# Editing a minibinder against UPF0201 protein ENU80_02070

The binder covers a surface where two helical segments meet two loops on UPF0201 protein ENU80_02070, from a Candidatus Bathyarchaeota archaeon. The patch mixes charged, polar and hydrophobic side chains.

Target sequence: MNEVTVYVEASVYPTEDEEKVRHALKNIFPEIEFFKVEDNPLKLKGEGKSLKVLENFKSLLEKEKIRDAAKAMLISSIQNKELIFYLNKQVAFSNHISFCQPEAESPLGPISIKVLCENPKDLINWLIS

Starting minibinder, 77 residues: GQEELEAQLSEQEREDVREFRRLVEEHGGFRPPKEGRRAIYLLTALFDDEQKEKVTAVMVAEYGVSAEEVEDLFEPQ

Predicted structure:
Amino acid sequence: MNEVTVYVEASVYPTEDEEKVRHALKNIFPEIEFFKVEDNPLKLKGEGKSLKVLENFKSLLEKEKIRDAAKAMLISSIQNKELIFYLNKQVAFSNHISFCQPEAESPLGPISIKVLCENPKDLINWLIS
Amino acid sequence: GQEELEAQLSEQEREDVREFRRLVEEHGGFRPPKEGRRAIYLLTALFDDEQKEKVTAVMVAEYGVSAEEVEDLFEPQ
Repeated sequence: MNEVTVYVEASVYPTEDEEKVRHALKNIFPEIEFFKVEDNPLKLKGEGKSLKVLENFKSLLEKEKIRDAAKAMLISSIQNKELIFYLNKQVAFSNHISFCQPEAESPLGPISIKVLCENPKDLINWLIS
Repeated sequence: GQEELEAQLSEQEREDVREFRRLVEEHGGFRPPKEGRRAIYLLTALFDDEQKEKVTAVMVAEYGVSAEEVEDLFEPQ
């Protein structure tokens, strides 16, 4: 499996604690560093390279016993050499995984993940293995 | 009162209060069953301290409950 690039971001709304949002991100992606980007709303963004930054996420998929549902969701999220999916930000703060739609489940926005990879199906098979 | 407090809130602050109110009423008040308590915790988990104070003040003024009853709902169970 070739090199992957992982982009992760989440909004920090005016009523939210930035350090709690960072904690939610670090619960899922501890190997990625997140930095503040001035935007409307403000955002925390991070980038990582290599499968290493996805290892904790893979472990959580196993721990939560959701690998079959995750496979279906992730396969439907393939766009060419990109894998784009979303996680519930509040659930991530509790150190759990819940896939969501970009707009459907949280008024305060999701965690947004984009993975650039040569073969998305191979990456997905690795994530759920 | 409650009306004055809500008038001072931003749009996002009011939306958060509205959703908190909806969950409290849906689950029977400030001593909800497990599912209601989890839903309220998940809504409020990322709130900063200022927003928690504003939500608490509105709930106390609106329902006559103690601040402690509201604040207990911010904690995980």

On the target, one loop runs from Y13 to D17 and the other holds P107 and L108. The helices supply K20, V21, K89, Q90, V91, F93 and S94. Nothing here is measured: the structures are predicted, and each outcome is judged by a computed score for the interface. Every step modifies the current lead, the best design up to that point.

## Step 1: L46→I/Q51→Y

Binder L46, in a loop, lies among target E16, K20, K89, Q90 and F93 and shares a backbone hydrogen bond with target D17. Binder Q51, in helix 4, rests on target T15. Predicted affinity falls sharply, and the binder can no longer be placed reliably. Isoleucine branches nearer the backbone and may fit poorly, though the tyrosine could also be responsible.

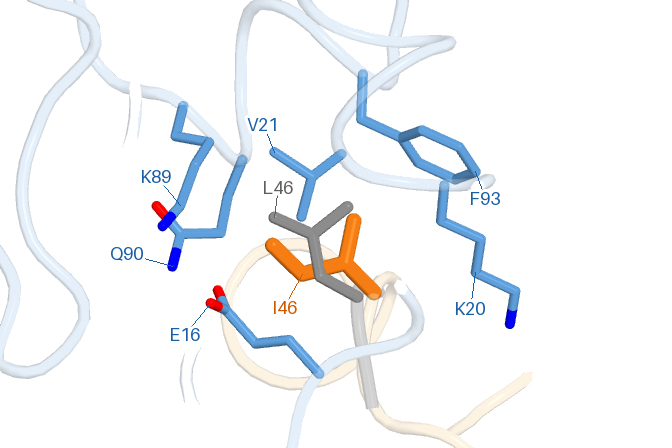
L46→I, with the old side chain in gray, the new one in orange, and target E16, K20, V21, K89, Q90 and F93 in blue. In every panel, a dashed line is a polar contact in that particular model; some don't hold up in repeat predictions, and the text doesn't count them.

## Step 2: A45→V/Q51→N

Binder A45, in helix 3, touches target F93 and hydrogen-bonds through its backbone to target K20. Binder Q51, on target T15, is shortened. The pair is far inferior by the score and yields no dependable complex. Valine's low helix propensity is one possible cause.

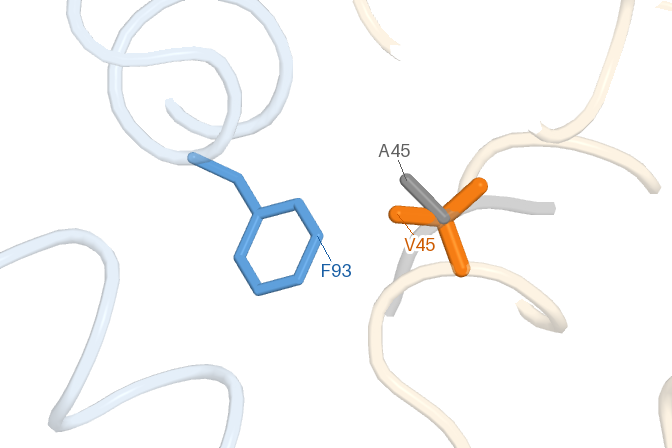
A45→V beside target F93.

## Step 3: A45→V/L46→D/D48→N

Binder A45 and L46 both meet target F93, while binder D48 pairs its backbone with target T15 and touches target D17. This variant is predicted to bind much more weakly, and its position is uncertain. Burying a carboxylate in leucine's place, near acidic target E16, is probably costly.

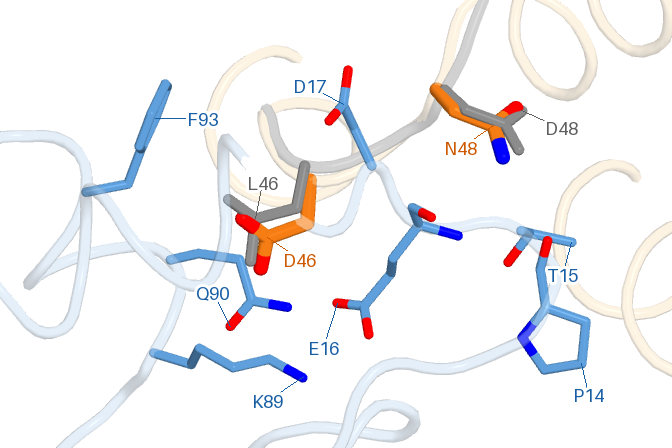
L46→D/D48→N laid onto the earlier design's pose, near target T15, E16, D17 and F93.

## Step 4: L46→Y/F47→L/D48→Q

Three consecutive loop residues change. Binder F47 touches target L108 and bonds through its backbone to target K20, while its neighbours hold the backbone of target D17 and T15. Predicted affinity is lower.

Binder Y46 adds hydrogen bonds to the backbone of target K89 and F93, and binder Q48 does likewise with target P14 and E16. Binder L47, however, loses both old contacts and meets target T15 instead. That loss, or strain from the larger tyrosine, may outweigh the added bonds.

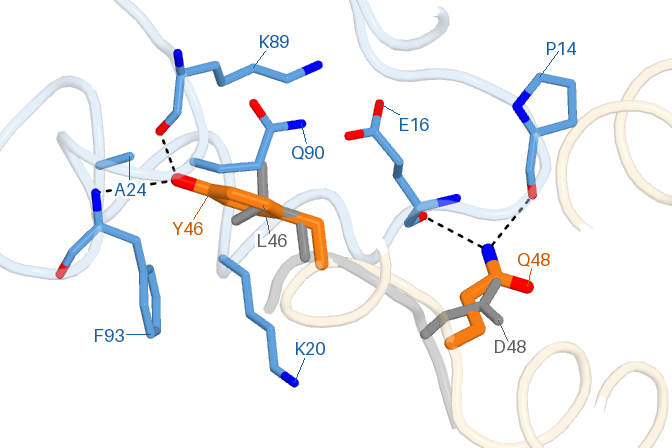
L46→Y/D48→Q with target P14, E16, K20, A24, K89, Q90 and F93.

## Step 5: E13→Q/L42→I/F47→L

Binder E13, L42 and F47 touch target T15, Q90 and L108, respectively. Their replacement is predicted to diminish binding. Binder Q13 stays on target T15, and binder I42 reaches target E105 and S106 while its backbone bonds to target Q90. Binder L47 again loses target L108, hinting that an aromatic ring suits this position better.

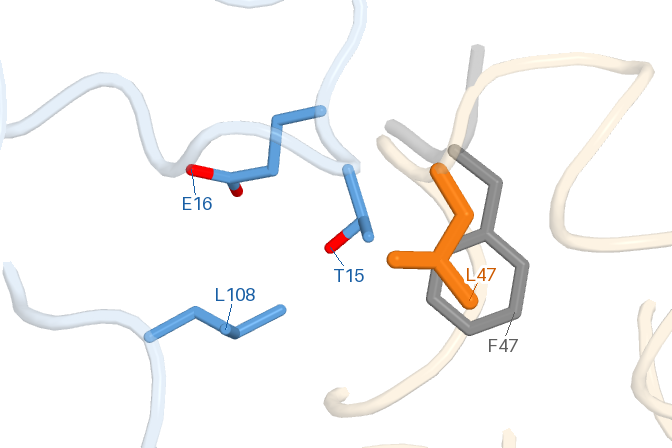
F47→L near target T15, E16 and L108.

## Step 6: E15→D/L42→R/Q51→Y

Binder E15 has no consistent partner, whereas binder L42 and Q51 lean on target Q90 and T15. Predicted affinity is much lower. Binder R42 forms a salt bridge with target E105, and binder Y51 stays on target T15, which gains packing from binder F47 and loses it from binder Q12. An exposed salt bridge may repay little of its desolvation cost, but the contacts do not explain so large a drop.

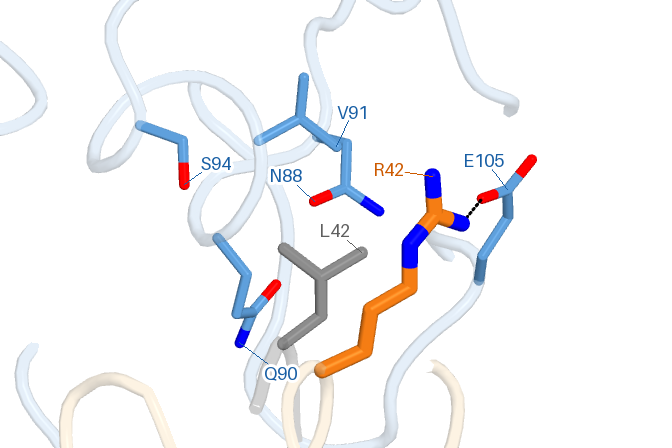
L42→R among target N88, Q90, V91, S94 and E105.

## Step 7: Q12→N/L46→K

Binder Q12, in helix 2, lies against target Y13 and T15, and binder L46 is flanked by target K20 and K89. The variant is far inferior by the score, with no trustworthy binding geometry. A lysine set between two others plausibly suffers repulsion. The starting design remains the current lead.

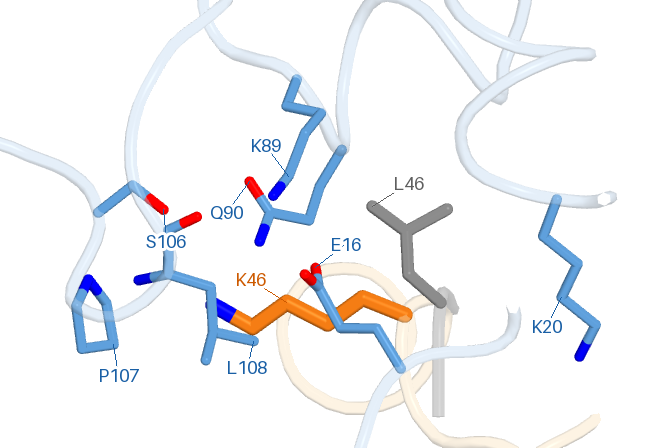
L46→K superposed on the earlier design's pose, near target E16, K20, K89 and Q90.

## Step 8: A45→N/F47→W

Binder A45 and F47, which touch target F93 and L108 respectively, both grow larger. Predicted affinity rises, and this design becomes the current lead.

Binder N45 retains target F93, lies against target Q90 and hydrogen-bonds to that residue's backbone. Binder W47 keeps only the backbone bond to target K20. At target T15, binder Q12 trades packing for a hydrogen bond, and binder D16 loses its own bond. The amide at binder position 45 offers the clearest explanation, although neither edit is tested alone.

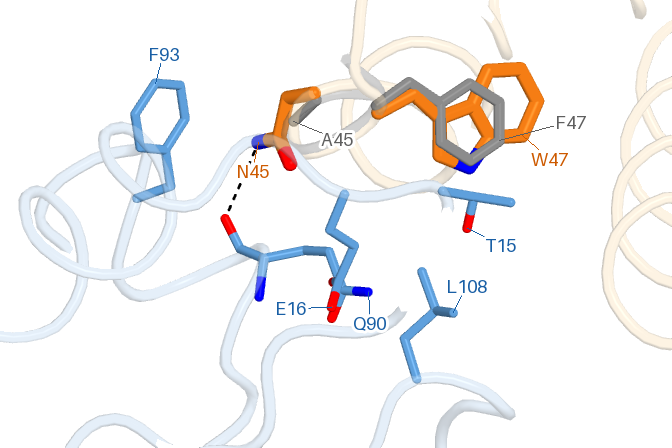
A45→N/F47→W with target T15, E16, Q90, F93 and L108.

## Step 9: H27→N/D48→S/Q51→F

Binder H27 makes no lasting contact, binder D48 now lies along target T15, E16 and D17, and binder Q51 touches target T15. The variant is predicted to bind more tightly, so all three edits carry forward.

Binder S48 preserves the backbone bond to target T15, binder F51 covers that threonine, and binder D16 regains its bond to it. Removing a negative charge beside two target acids may help, as may a nonpolar ring against the threonine.

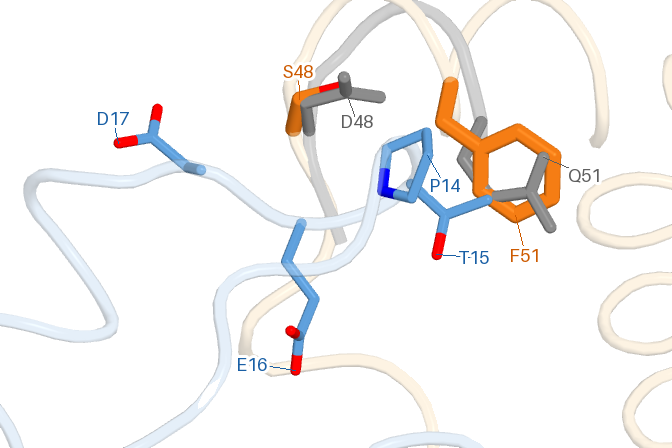
D48→S/Q51→F along target P14, T15, E16 and D17.

## Step 10: E15→Y/L42→M/F51→Y

Binder E15 grazes target P107, binder L42 brushes target Q90, V91 and S94, and binder F51 sits on target T15. Predicted affinity falls steeply.

Binder Y15 and M42 settle more firmly on target P107 and on target Q90 and V91, and binder Y51 keeps target T15, so the contacts give no clear cause. Tyrosine at binder position 51 also accompanies the large losses in steps 1 and 6, which casts suspicion on its hydroxyl.

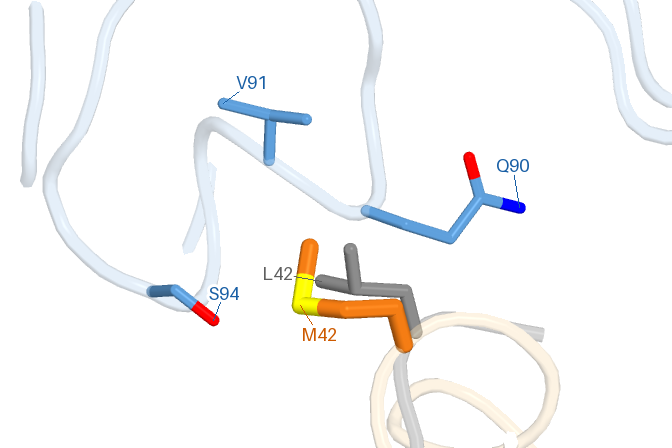
L42→M beside target Q90, V91 and S94.

## Step 11: D16→E/N45→H/L46→N

Binder D16 and N45 hydrogen-bond to target T15 and Q90, and the pocket around binder L46 now includes target V21. These edits are predicted to diminish binding greatly, and no credible arrangement emerges. A polar amide probably replaces leucine's hydrophobic packing poorly, though the other edits may contribute.

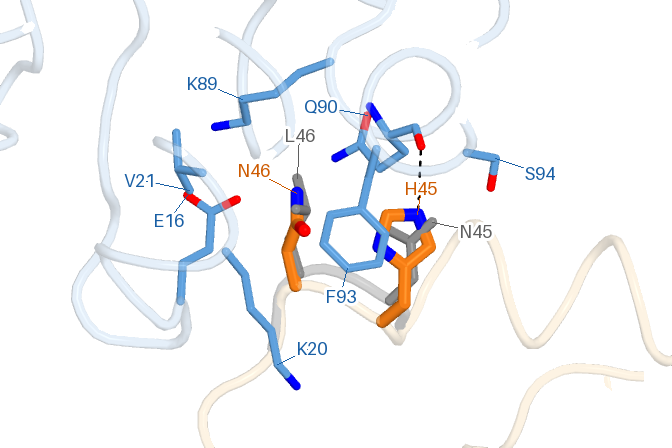
N45→H/L46→N among target K20, V21, K89, Q90 and F93.

## Step 12: D16→L/P33→G/S48→N

Binder D16 bonds to target T15, binder S48 holds that residue's backbone and touches target D17, and binder P33 lies in a loop without a stable partner. The result is superior by the score and becomes the current lead.

Binder L16 spans target T15, P107 and L108. Binder N48 adds hydrogen bonds to the backbone of target P14 and E16, and binder Q12 gains one to the backbone of target P107. Both the nonpolar packing and the neutral amide plausibly help. The same asparagine appears in step 3, where its companion edits may have masked any benefit.

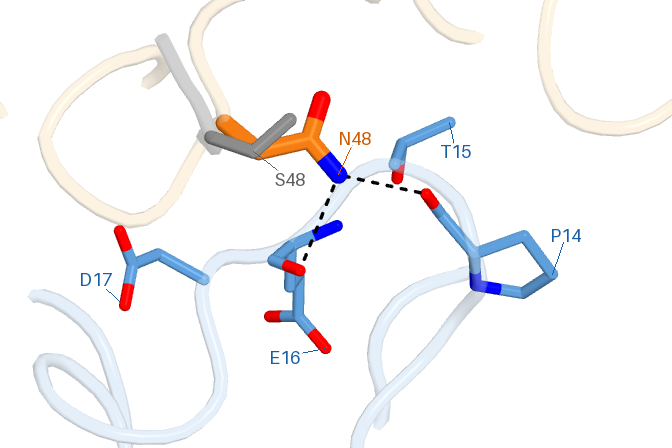
S48→N against target P14, T15, E16 and D17.

## Step 13: Q12→N/Y41→R/K52→N

Binder Q12 touches target Y13 and bonds to target P107, binder Y41 skims target F93 and S94, and binder K52 sits near the like charge of target K20. Predicted affinity is essentially unchanged, and the current lead stays.

Binder N12 keeps only target Y13, binder R41 and N52 have no regular partners, and binder N48 gains a bond to the backbone of target T15. Relief of repulsion may offset the lost bond, or these positions may matter little.

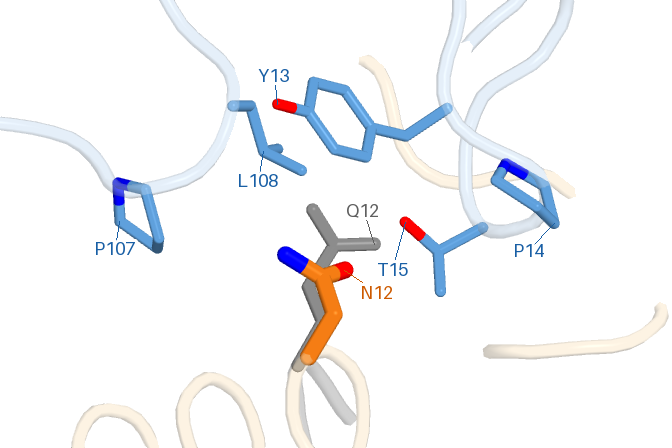
Q12→N near target Y13, P14, T15, P107 and L108.

## Step 14: Q12→I/L16→F/N48→T

Binder Q12 and L16 each bridge the two target loops, while binder N48 bonds to the target backbone from P14 to E16. The variant is predicted to bind more weakly. Binder I12 and T48 lose the bonds to target P107, P14 and E16, and binder F16 and E13 no longer touch target T15. Loss of the two amides is a likely contributor.

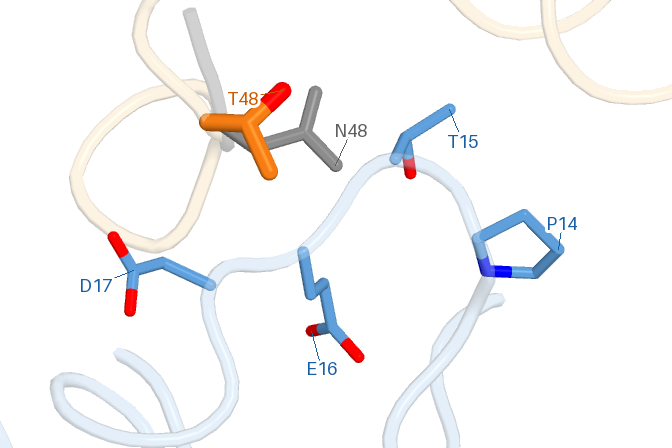
N48→T beside target P14, T15, E16 and D17.

## Step 15: W47→F/N48→D/F51→Q

Binder W47, bonded through its backbone to target K20, reverts to its starting identity, as do binder N48 and F51 beside target T15. Predicted affinity falls. Binder F47 and Q51 keep those partners, but binder D48 loses the bonds to target P14 and E16, probably because aspartate cannot donate to backbone carbonyls. Binder Q12 also shifts from target P107 to T15, which binder E13 leaves.

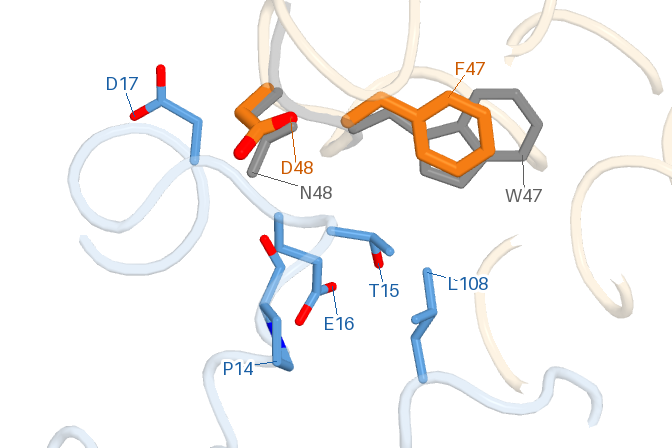
W47→F/N48→D with target P14, T15, E16, D17 and L108.

## Step 16: R38→D/L42→I

In helix 3, binder R38 has no persistent contact, and binder L42 only brushes target Q90, V91 and S94. The variant is about level by the score and is not kept. Binder D38 remains unengaged and binder I42 marginal, which may explain the tolerance.

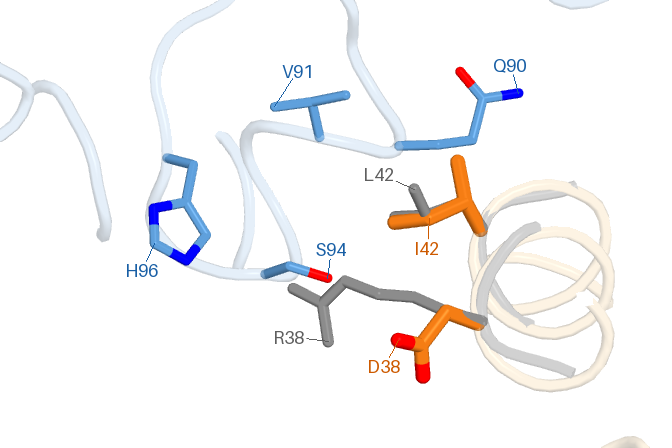
R38→D/L42→I near target Q90, V91, S94 and H96.

## Step 17: R38→H/Y41→F/L46→Y

Binder R38 lacks a fixed partner, binder Y41 grazes target F93 and S94, and binder L46 fills the pocket between the target helices. Predicted affinity is far lower.

Binder H38 and F41 hold no contacts, while binder Y46 reaches target A24 and again bonds to the backbone of target K89 and F93. Binder L42 gains a backbone bond to target Q90, but binder N45 loses that residue and binder W47 loses target K20. The larger ring seems to dislodge its neighbours.

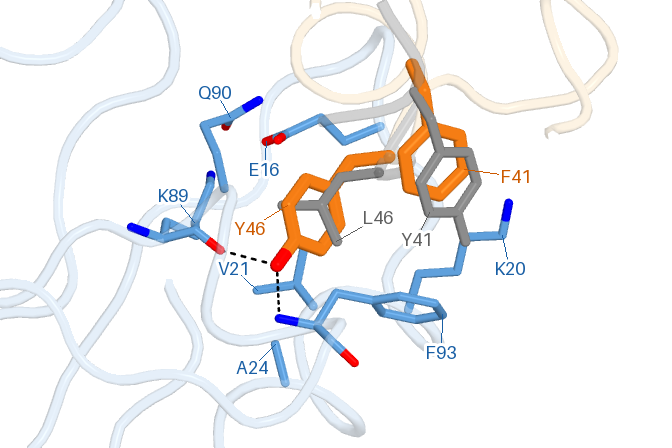
Y41→F/L46→Y among target K20, V21, A24, K89, Q90 and F93.

## The resulting design and what the target favors

The best design comes from step 12 and carries D16→L/H27→N/P33→G/A45→N/F47→W/D48→N/Q51→F. Its interface is modelled with confidence, and its predicted affinity is far higher than that of the start.

Final sequence: GQEELEAQLSEQERELVREFRRLVEENGGFRPGKEGRRAIYLLTNLWNDEFKEKVTAVMVAEYGVSAEEVEDLFEPQ

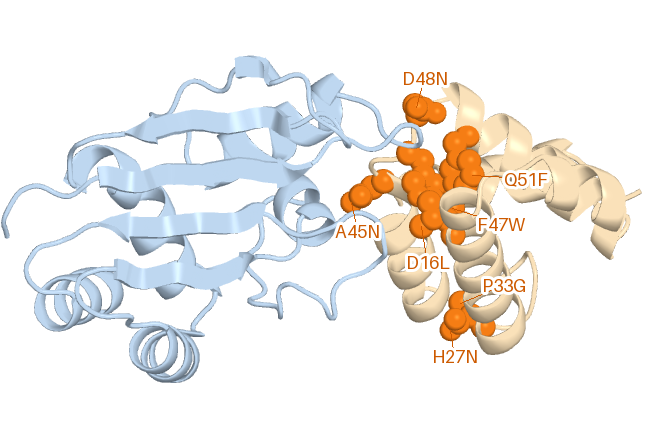
The whole final complex, with the target in pale blue, the binder in pale orange and side chains that differ from the start as orange spheres.

Because edits always come in groups, preferences at single positions are inferences. The predictions favor an interface centred on binder residues 45 to 48. Leucine at 46 fills the pocket lined by target K20, V21, K89, Q90 and F93, and every variant replacing it fares worse. Asparagines at binder positions 45 and 48 bond to the target backbone, with an aromatic residue preferred at 47. Around this core, the favored binder residues are phenylalanine at 51 over target T15 and leucine at 16 against target P107 and L108. Binder positions 38, 41 and 52 appear more permissive.

On the binder, the predictions argue against charged, polar, β-branched or bulkier residues at 46, valine at 45, aspartate at 48 and tyrosine at 51. They favor added hydrogen bonds where the existing fit of the central loop is preserved.